The target is a MazF family transcriptional regulator from Candidatus Desulfobacillus denitrificans: MTNSDDARIRSWDVVILPFPFTERNAAKVRPAVVVSSEALHGRAGKFFLAMITSAGHAPVEGDVGISDIETAGLPVDSRVRPSKLATVERSAFRKRIGTLPKADRLHVLSSLHRFLAS

The starting binder is a nanobody, numbered sequentially along its chain: EVQLVESGGGLVQPGGSLRLSCAASGRTFIIFLMGWFRQAPGQEREFVALIFLRRPITDYSDSAKGRFTISRDNAKNTVYLQMNSLKPEDTGVYFCAALDIYTLELKYWGQGTQVTVSS

In silico complex, binder last:
Amino acid sequence: MTNSDDARIRSWDVVILPFPFTERNAAKVRPAVVVSSEALHGRAGKFFLAMITSAGHAPVEGDVGISDIETAGLPVDSRVRPSKLATVERSAFRKRIGTLPKADRLHVLSSLHRFLAS
Amino acid sequence: EVQLVESGGGLVQPGGSLRLSCAASGRTFIIFLMGWFRQAPGQEREFVALIFLRRPITDYSDSAKGRFTISRDNAKNTVYLQMNSLKPEDTGVYFCAALDIYTLELKYWGQGTQVTVSS
Repeated sequence: MTNSDDARIRSWDVVILPFPFTERNAAKVRPAVVVSSEALHGRAGKFFLAMITSAGHAPVEGDVGISDIETAGLPVDSRVRPSKLATVERSAFRKRIGTLPKADRLHVLSSLHRFLAS
Repeated sequence: EVQLVESGGGLVQPGGSLRLSCAASGRTFIIFLMGWFRQAPGQEREFVALIFLRRPITDYSDSAKGRFTISRDNAKNTVYLQMNSLKPEDTGVYFCAALDIYTLELKYWGQGTQVTVSS
């Protein structure tokens, strides 16, 4: 079965995409989770992504362990890193590989909230 | 350690086709996905296509969709890029890259193969 580029990307989807960084210009392909609301996706065509890293890397404050990596579509124990956010346009990706387990979502939101200005 | 070797580049007329190959060797069991990237002189390296080695998932850049097909032969540890309807804008060095399951980063890169589309 072929993968469709037309599948709608939703909040909490886990995606793989080429990823622009402010660092070196080398192209990067990394997993990430959509943490923005559907309102942003629909009208603005933009997505906030929190990076996903393997559990083999040292944890950083705010990291959230992924409780079910098979549901997330990942091959190894991994963490969401809410301190590493990016804004991308829909044209940057069209493929989801999984979804963040519901049990993890509140922890990610809590971590994001802690990092917002007050 | 993983080594990647590209082949199949060359000179082709607009509208023509080429098939690139990327042979992986070494500890290939640690590869999650492989992809193709290209770089024209003076430009940044840009994404072309990717394929997961253990899942039926592929993805393409907008410029590649409908013209390029990425595929794999697991028995040969090789990934292919079939490029049809080639345009001069497709000219560049094509690099194969592999994403490591332990770091989830593109860690391994080939040396590249030149593709030139001109009349």

The target's site combines hydrophobic strand residues, including I16, V29 and I97, with loop residues such as H57, P75 and F93 and the basic pair R94 and K95. Nothing here has been tested at the bench: all structures and binding effects are computed. Each candidate is compared with the incumbent, the best design so far.

Suppose we introduce L33F+I101F. Is binding predicted to drop? Yes, a drop is predicted. The binder's L33 in CDR1 rests on target I16 and V29, and its I101 in CDR3 on target P75. With both phenylalanines there is no reliable pose, so crowding is only a guess. The starting design stays.

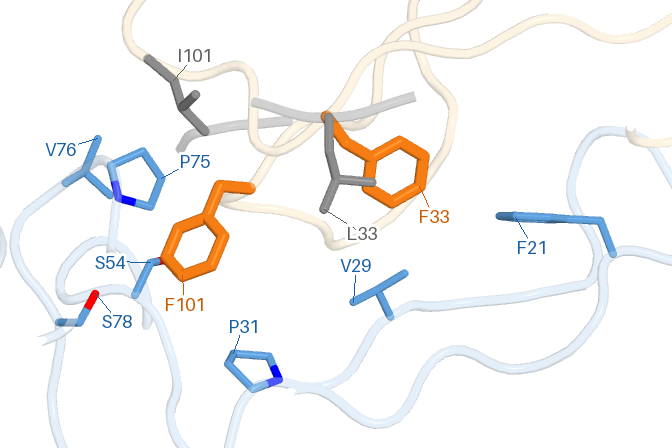
L33F+I101F near target V29, P31 and P75, with old side chains gray, new ones orange and target residues blue. These views use one predicted model apiece and draw its polar contacts as dashes; the text follows the consensus of the predictions, so the two can differ.

Should we expect F32W+I101V to boost binding? Yes, a large boost is predicted. In CDR1, F32 meets only target P75, whereas W32 also reaches I16, L74 and I97. V101 keeps the contact with target P75, and binder T103 gains a backbone hydrogen bond to target H57. The larger ring plausibly covers more hydrophobic surface, though neither change is tested alone. Both carry forward.

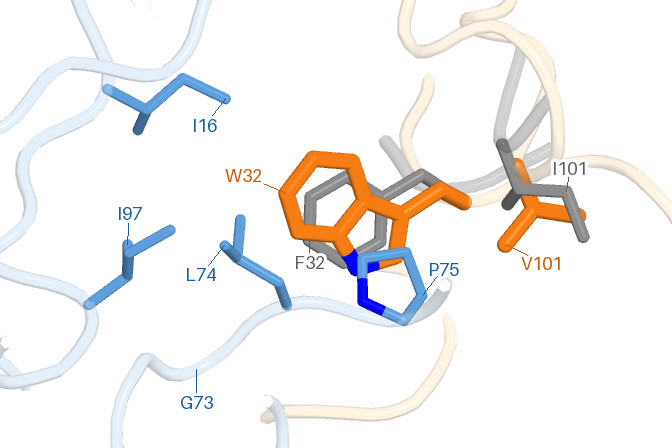
F32W+I101V with target I16, L74, P75 and I97.

Does D59G damage the interface? No, predicted binding improves. D59 in CDR2 lies against target R94 and K95, while glycine only grazes F93 and K95. The binder's F47 and L50 now settle on target F93. Despite its complementary charge, the aspartate may obstruct that hydrophobic contact. G59 joins the incumbent.

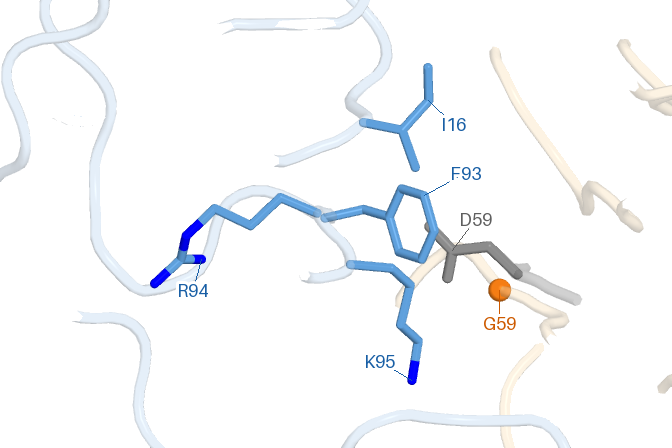
D59G beside target F93, R94 and K95.

How does L33K+I57Q compare with the incumbent? It is predicted to fall far short and is dropped. Binder L33 sits on target I16, and I57 in CDR2 leans on target K95. The candidate has no dependable pose. Burying a charge beside isoleucine could be costly, but the glutamine may also contribute.

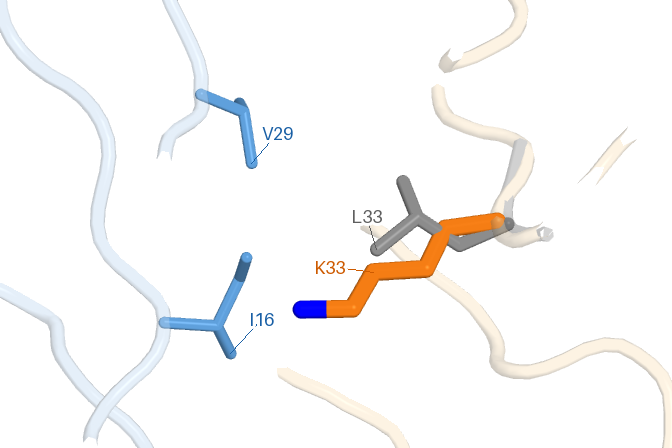
L33K laid onto the earlier pose, near target I16 and V29.

Is P56G+L104A a gain, a loss or neutral? A large predicted loss, so neither change stays. P56 in CDR2 has no lasting target contact, but L104 in CDR3 nestles among target P31, S54, P75 and V76. No convincing pose emerges. Alanine presumably underfills that pocket, and glycine may loosen CDR2.

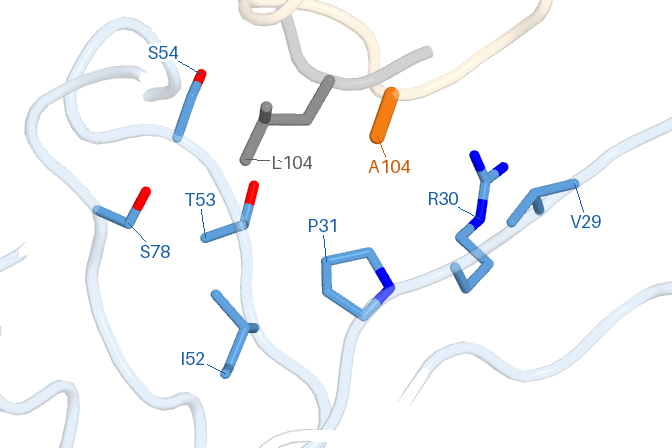
L104A among target P31, I52, T53 and S54.

With V101R+L106M in place, is binding predicted to fall? No, it is predicted to rise. R101 still lies on target P75, as arginine's long aliphatic stem allows. In CDR3, L106 touches target K28 and V29, and M106 only V29. Binder L33 and L50 gain target V29 as F37 leaves it, and L104 adds target T53. This repacking may explain the benefit. Both changes are kept.

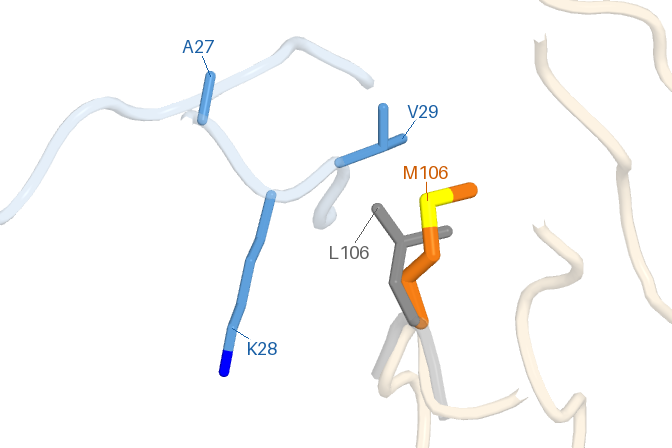
L106M beside target A27, K28 and V29.

Is L99F+R101Y likely to strengthen binding? No, expect a steep decline. F99 in CDR3 meets target V29, as leucine does. Y101 extends beyond target P75 to S54, L74 and V76, and hydrogen-bonds to S78. However, binder L33 loses target I16, L50 loses V29 and L104 loses P31. The rings may displace more valuable packing, and the incumbent stands.

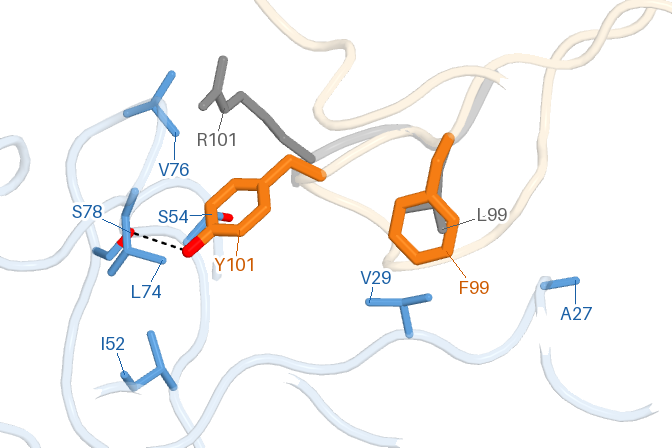
L99F+R101Y near target V29, S54 and S78, with the old binder laid onto the new pose.

Would F52S+G59D harm the interface? Yes, predicted binding suffers greatly, and the candidate is set aside. F52 in CDR2 covers target I16 and I97, while serine makes no stable contact. D59 returns to target R94 and K95, and binder F47 and L50 lose target F93. Despite new contacts elsewhere, both changes appear to cost hydrophobic packing.

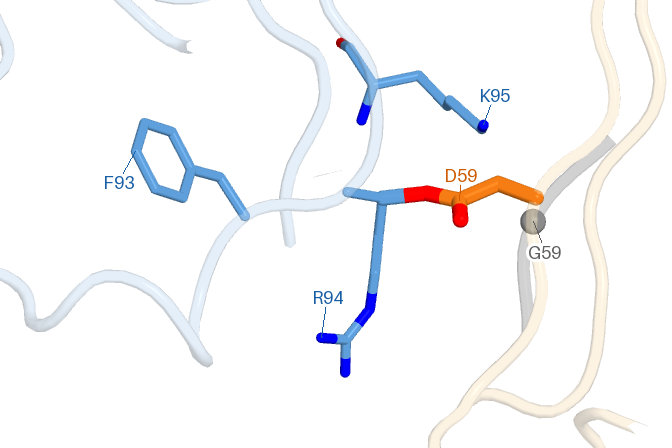
G59D beside target F93, R94 and K95.

How does L50K+R55G fare against the incumbent? It is predicted to do far worse and is discarded. In CDR2, L50 contacts target V29 and F93, and R55 hydrogen-bonds to the backbone of target G73 and I97. The candidate's placement is uncertain. Lysine probably suits that nonpolar patch poorly, and glycine cannot supply arginine's side-chain bonds.

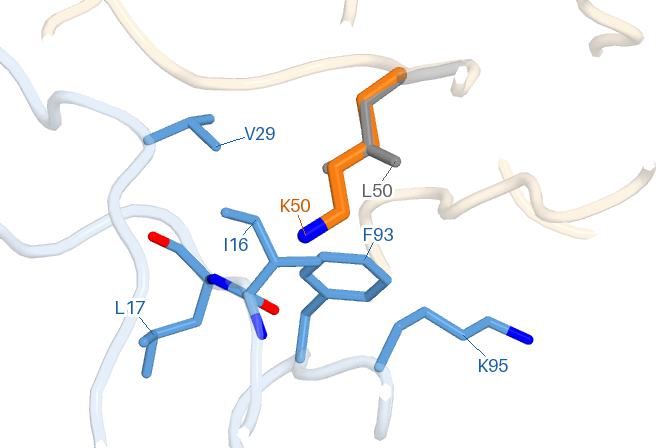
L50K laid onto the earlier pose, near target V29, F93 and K95.

Gain, loss or neutral for G59F+L99Q? A large predicted loss, leaving the incumbent in place. Where glycine makes little contact, F59 presses on target I16, R94 and K95, and binder F47 and L50 again lose target F93. Q99 trades packing on target V29 for a hydrogen bond to its backbone. Phenylalanine may obstruct as aspartate seems to, though glutamine's share is unknown.

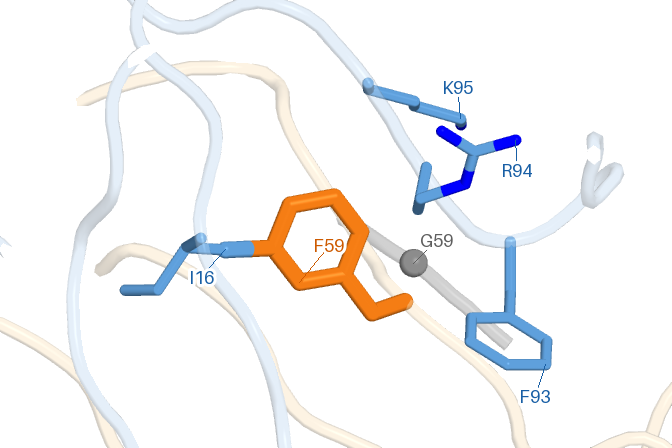
G59F with target I16, F93, R94 and K95.

Suppose we make L99F+L104F. Is binding predicted to weaken? Yes, a decline is predicted, and neither is kept. F99 stays on target V29. F104 retains leucine's partners and adds target I52, S78 and a backbone hydrogen bond to R30. Yet binder L33 loses target V29, and E105 loses its bond to target H57. A fuller pocket may come at its neighbours' expense.

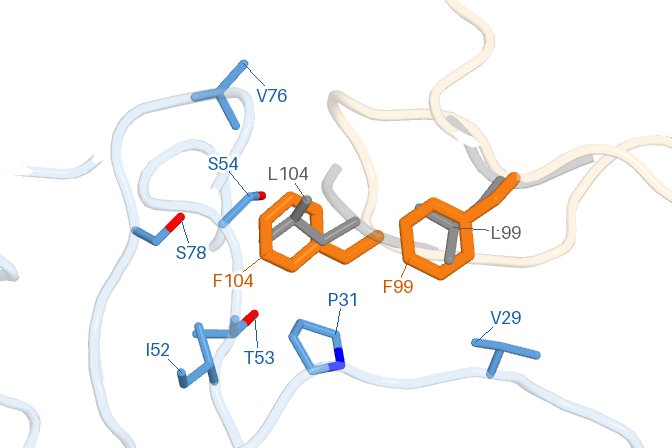
L99F+L104F among target V29, P31, I52 and S78.

Should I30V+T58S improve binding? No, expect about the same, so the incumbent remains. Binder position 30 in CDR1 has no persistent contact either way. T58 in CDR2 makes a backbone hydrogen bond to target K95, which S58 merely brushes. That bond seems dispensable.

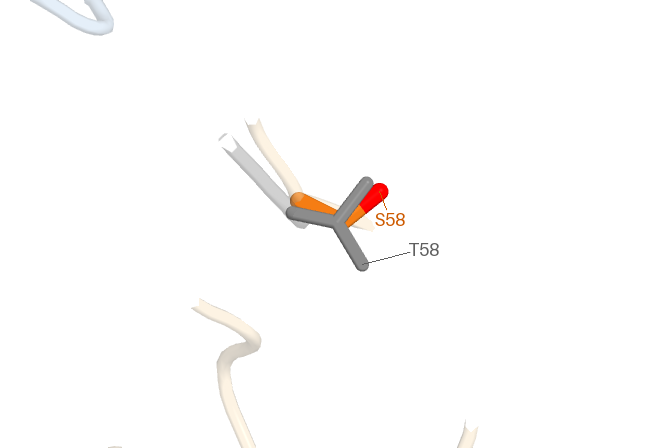
T58S, with no target residue close enough to draw.

Does M106Y hurt the interface? Yes, predicted binding falls sharply, and methionine stays. Tyrosine still touches target V29, but binder L33 loses that residue and L104 loses target T53. This lone change suggests that a bulky ring fits worse here than an aliphatic chain.

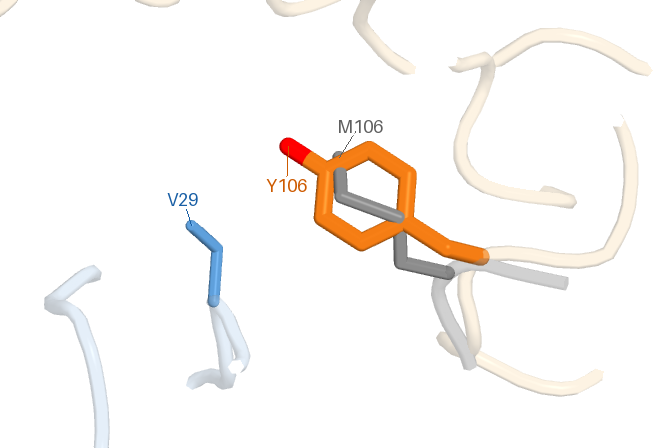
M106Y beside target V29.

How does Y102S+T103A measure up to the incumbent? It is predicted to match it roughly, without replacing it. These CDR3 positions hydrogen-bond through their backbones to target S54 and H57, respectively. Both bonds survive, which probably explains the tolerance, although binder L104 loses target P31.

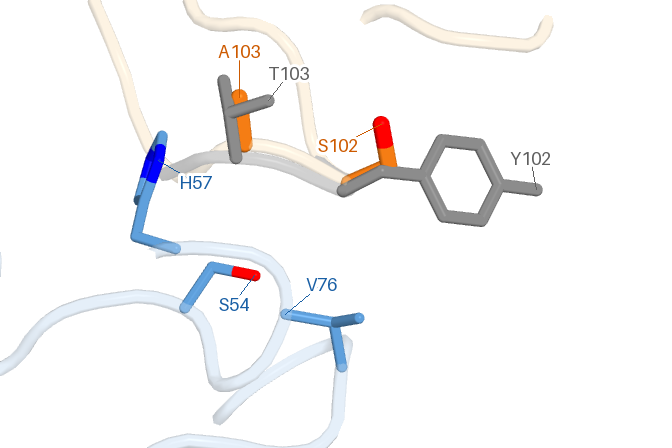
Y102S+T103A with target S54, H57 and V76.

Would you call F52R+L104I a gain, a loss or neutral? A large predicted loss, and it is not adopted. Binder F52 covers target I16 and I97, and L104 fills the pocket by target P31 and P75. With no trustworthy pose, either arginine's charge or isoleucine's different branching could be responsible.

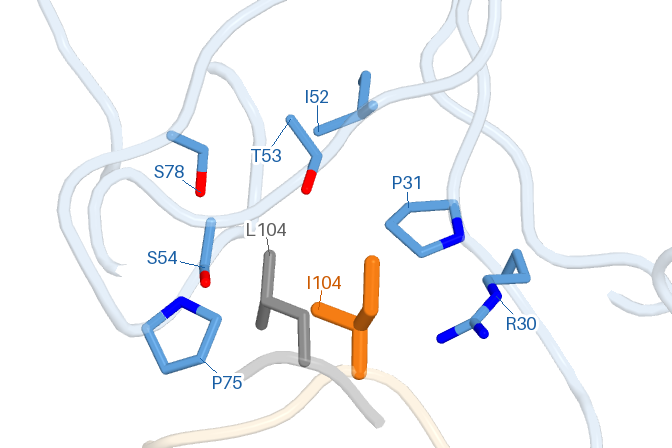
L104I among target P31, T53, S54 and P75.

If we introduce F52R+Y102R, is binding predicted to drop? Yes, by a wide margin, so the incumbent holds. R52 loses target I16 and only skims I97, while R102 lacks the backbone bond to target S54. Binder R55 also loses its bonds to target G73 and I97. Removing the ring at 52 may unseat CDR2, though the two changes are not separated.

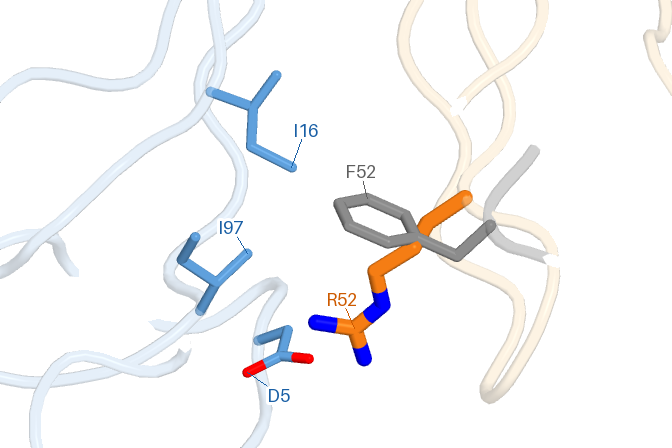
F52R near target D5, I16 and I97.

Can we expect Y102K to boost binding? No, it is predicted to stay about level, and Y102 is retained. Lysine preserves the backbone bond to target S54, although binder R55 loses its bond to target G73. Positive charge at 102 thus seems tolerable, which casts more suspicion on R52 in the previous candidate.

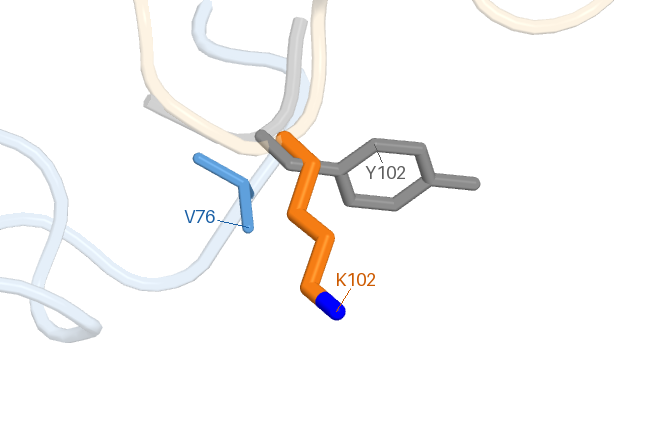
Y102K near target V76.

Does L50E+I57A damage the interface? Yes, predicted binding suffers badly, and both changes are dropped. Binder L50 rests on target V29 and F93, and I57 on target K95. The candidate has no credible pose. Glutamate, like lysine, may be too polar at 50, while alanine removes most of the side chain at 57.

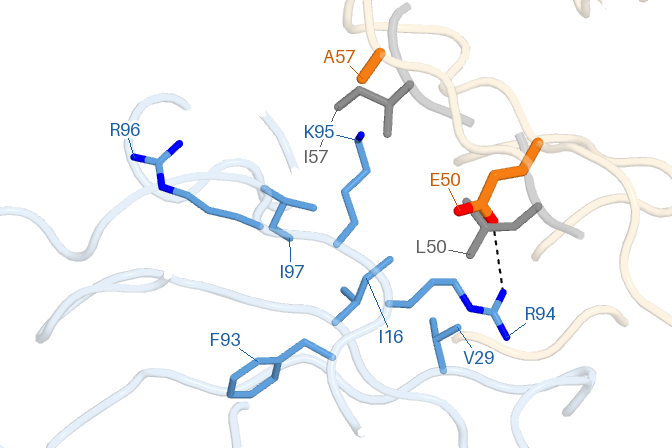
L50E+I57A near target V29, F93 and K95.

The best design overall carries F32W+D59G+I101R+L106M, has a confidently modelled interface and is predicted to bind far better than the start: EVQLVESGGGLVQPGGSLRLSCAASGRTFIIWLMGWFRQAPGQEREFVALIFLRRPITGYSDSAKGRFTISRDNAKNTVYLQMNSLKPEDTGVYFCAALDRYTLEMKYWGQGTQVTVSS

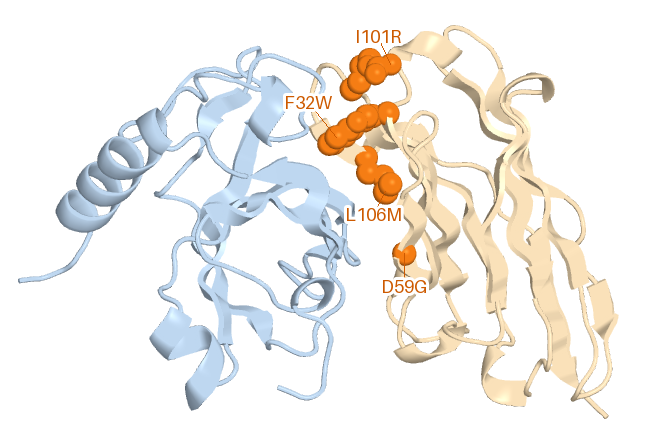
The whole final complex, with the target pale blue, the binder pale orange and side chains that differ from the start as orange spheres.

For this target, the predictions favor well-fitted hydrophobic packing. On the binder, that means W32 across target I16, L74, P75 and I97, F52 on target I16 and I97, and L104 in the pocket by target P31 and P75. Aliphatic L33, L50, L99 and M106 surround target V29, and glycine at 59 appears to let F47 and L50 reach target F93. Binder R101 lies on target P75, R55 bonds to the target backbone, and positions 102 and 103 allow varied side chains while their backbone bonds persist.

The predictions disfavor charge at binder positions 33, 50 and 52, rings at 33, 99, 101 and 106, aspartate or phenylalanine at 59, and the replacements tried for L104. Most of these warnings come from paired changes, so only those against D59 and Y106 rest on isolated comparisons.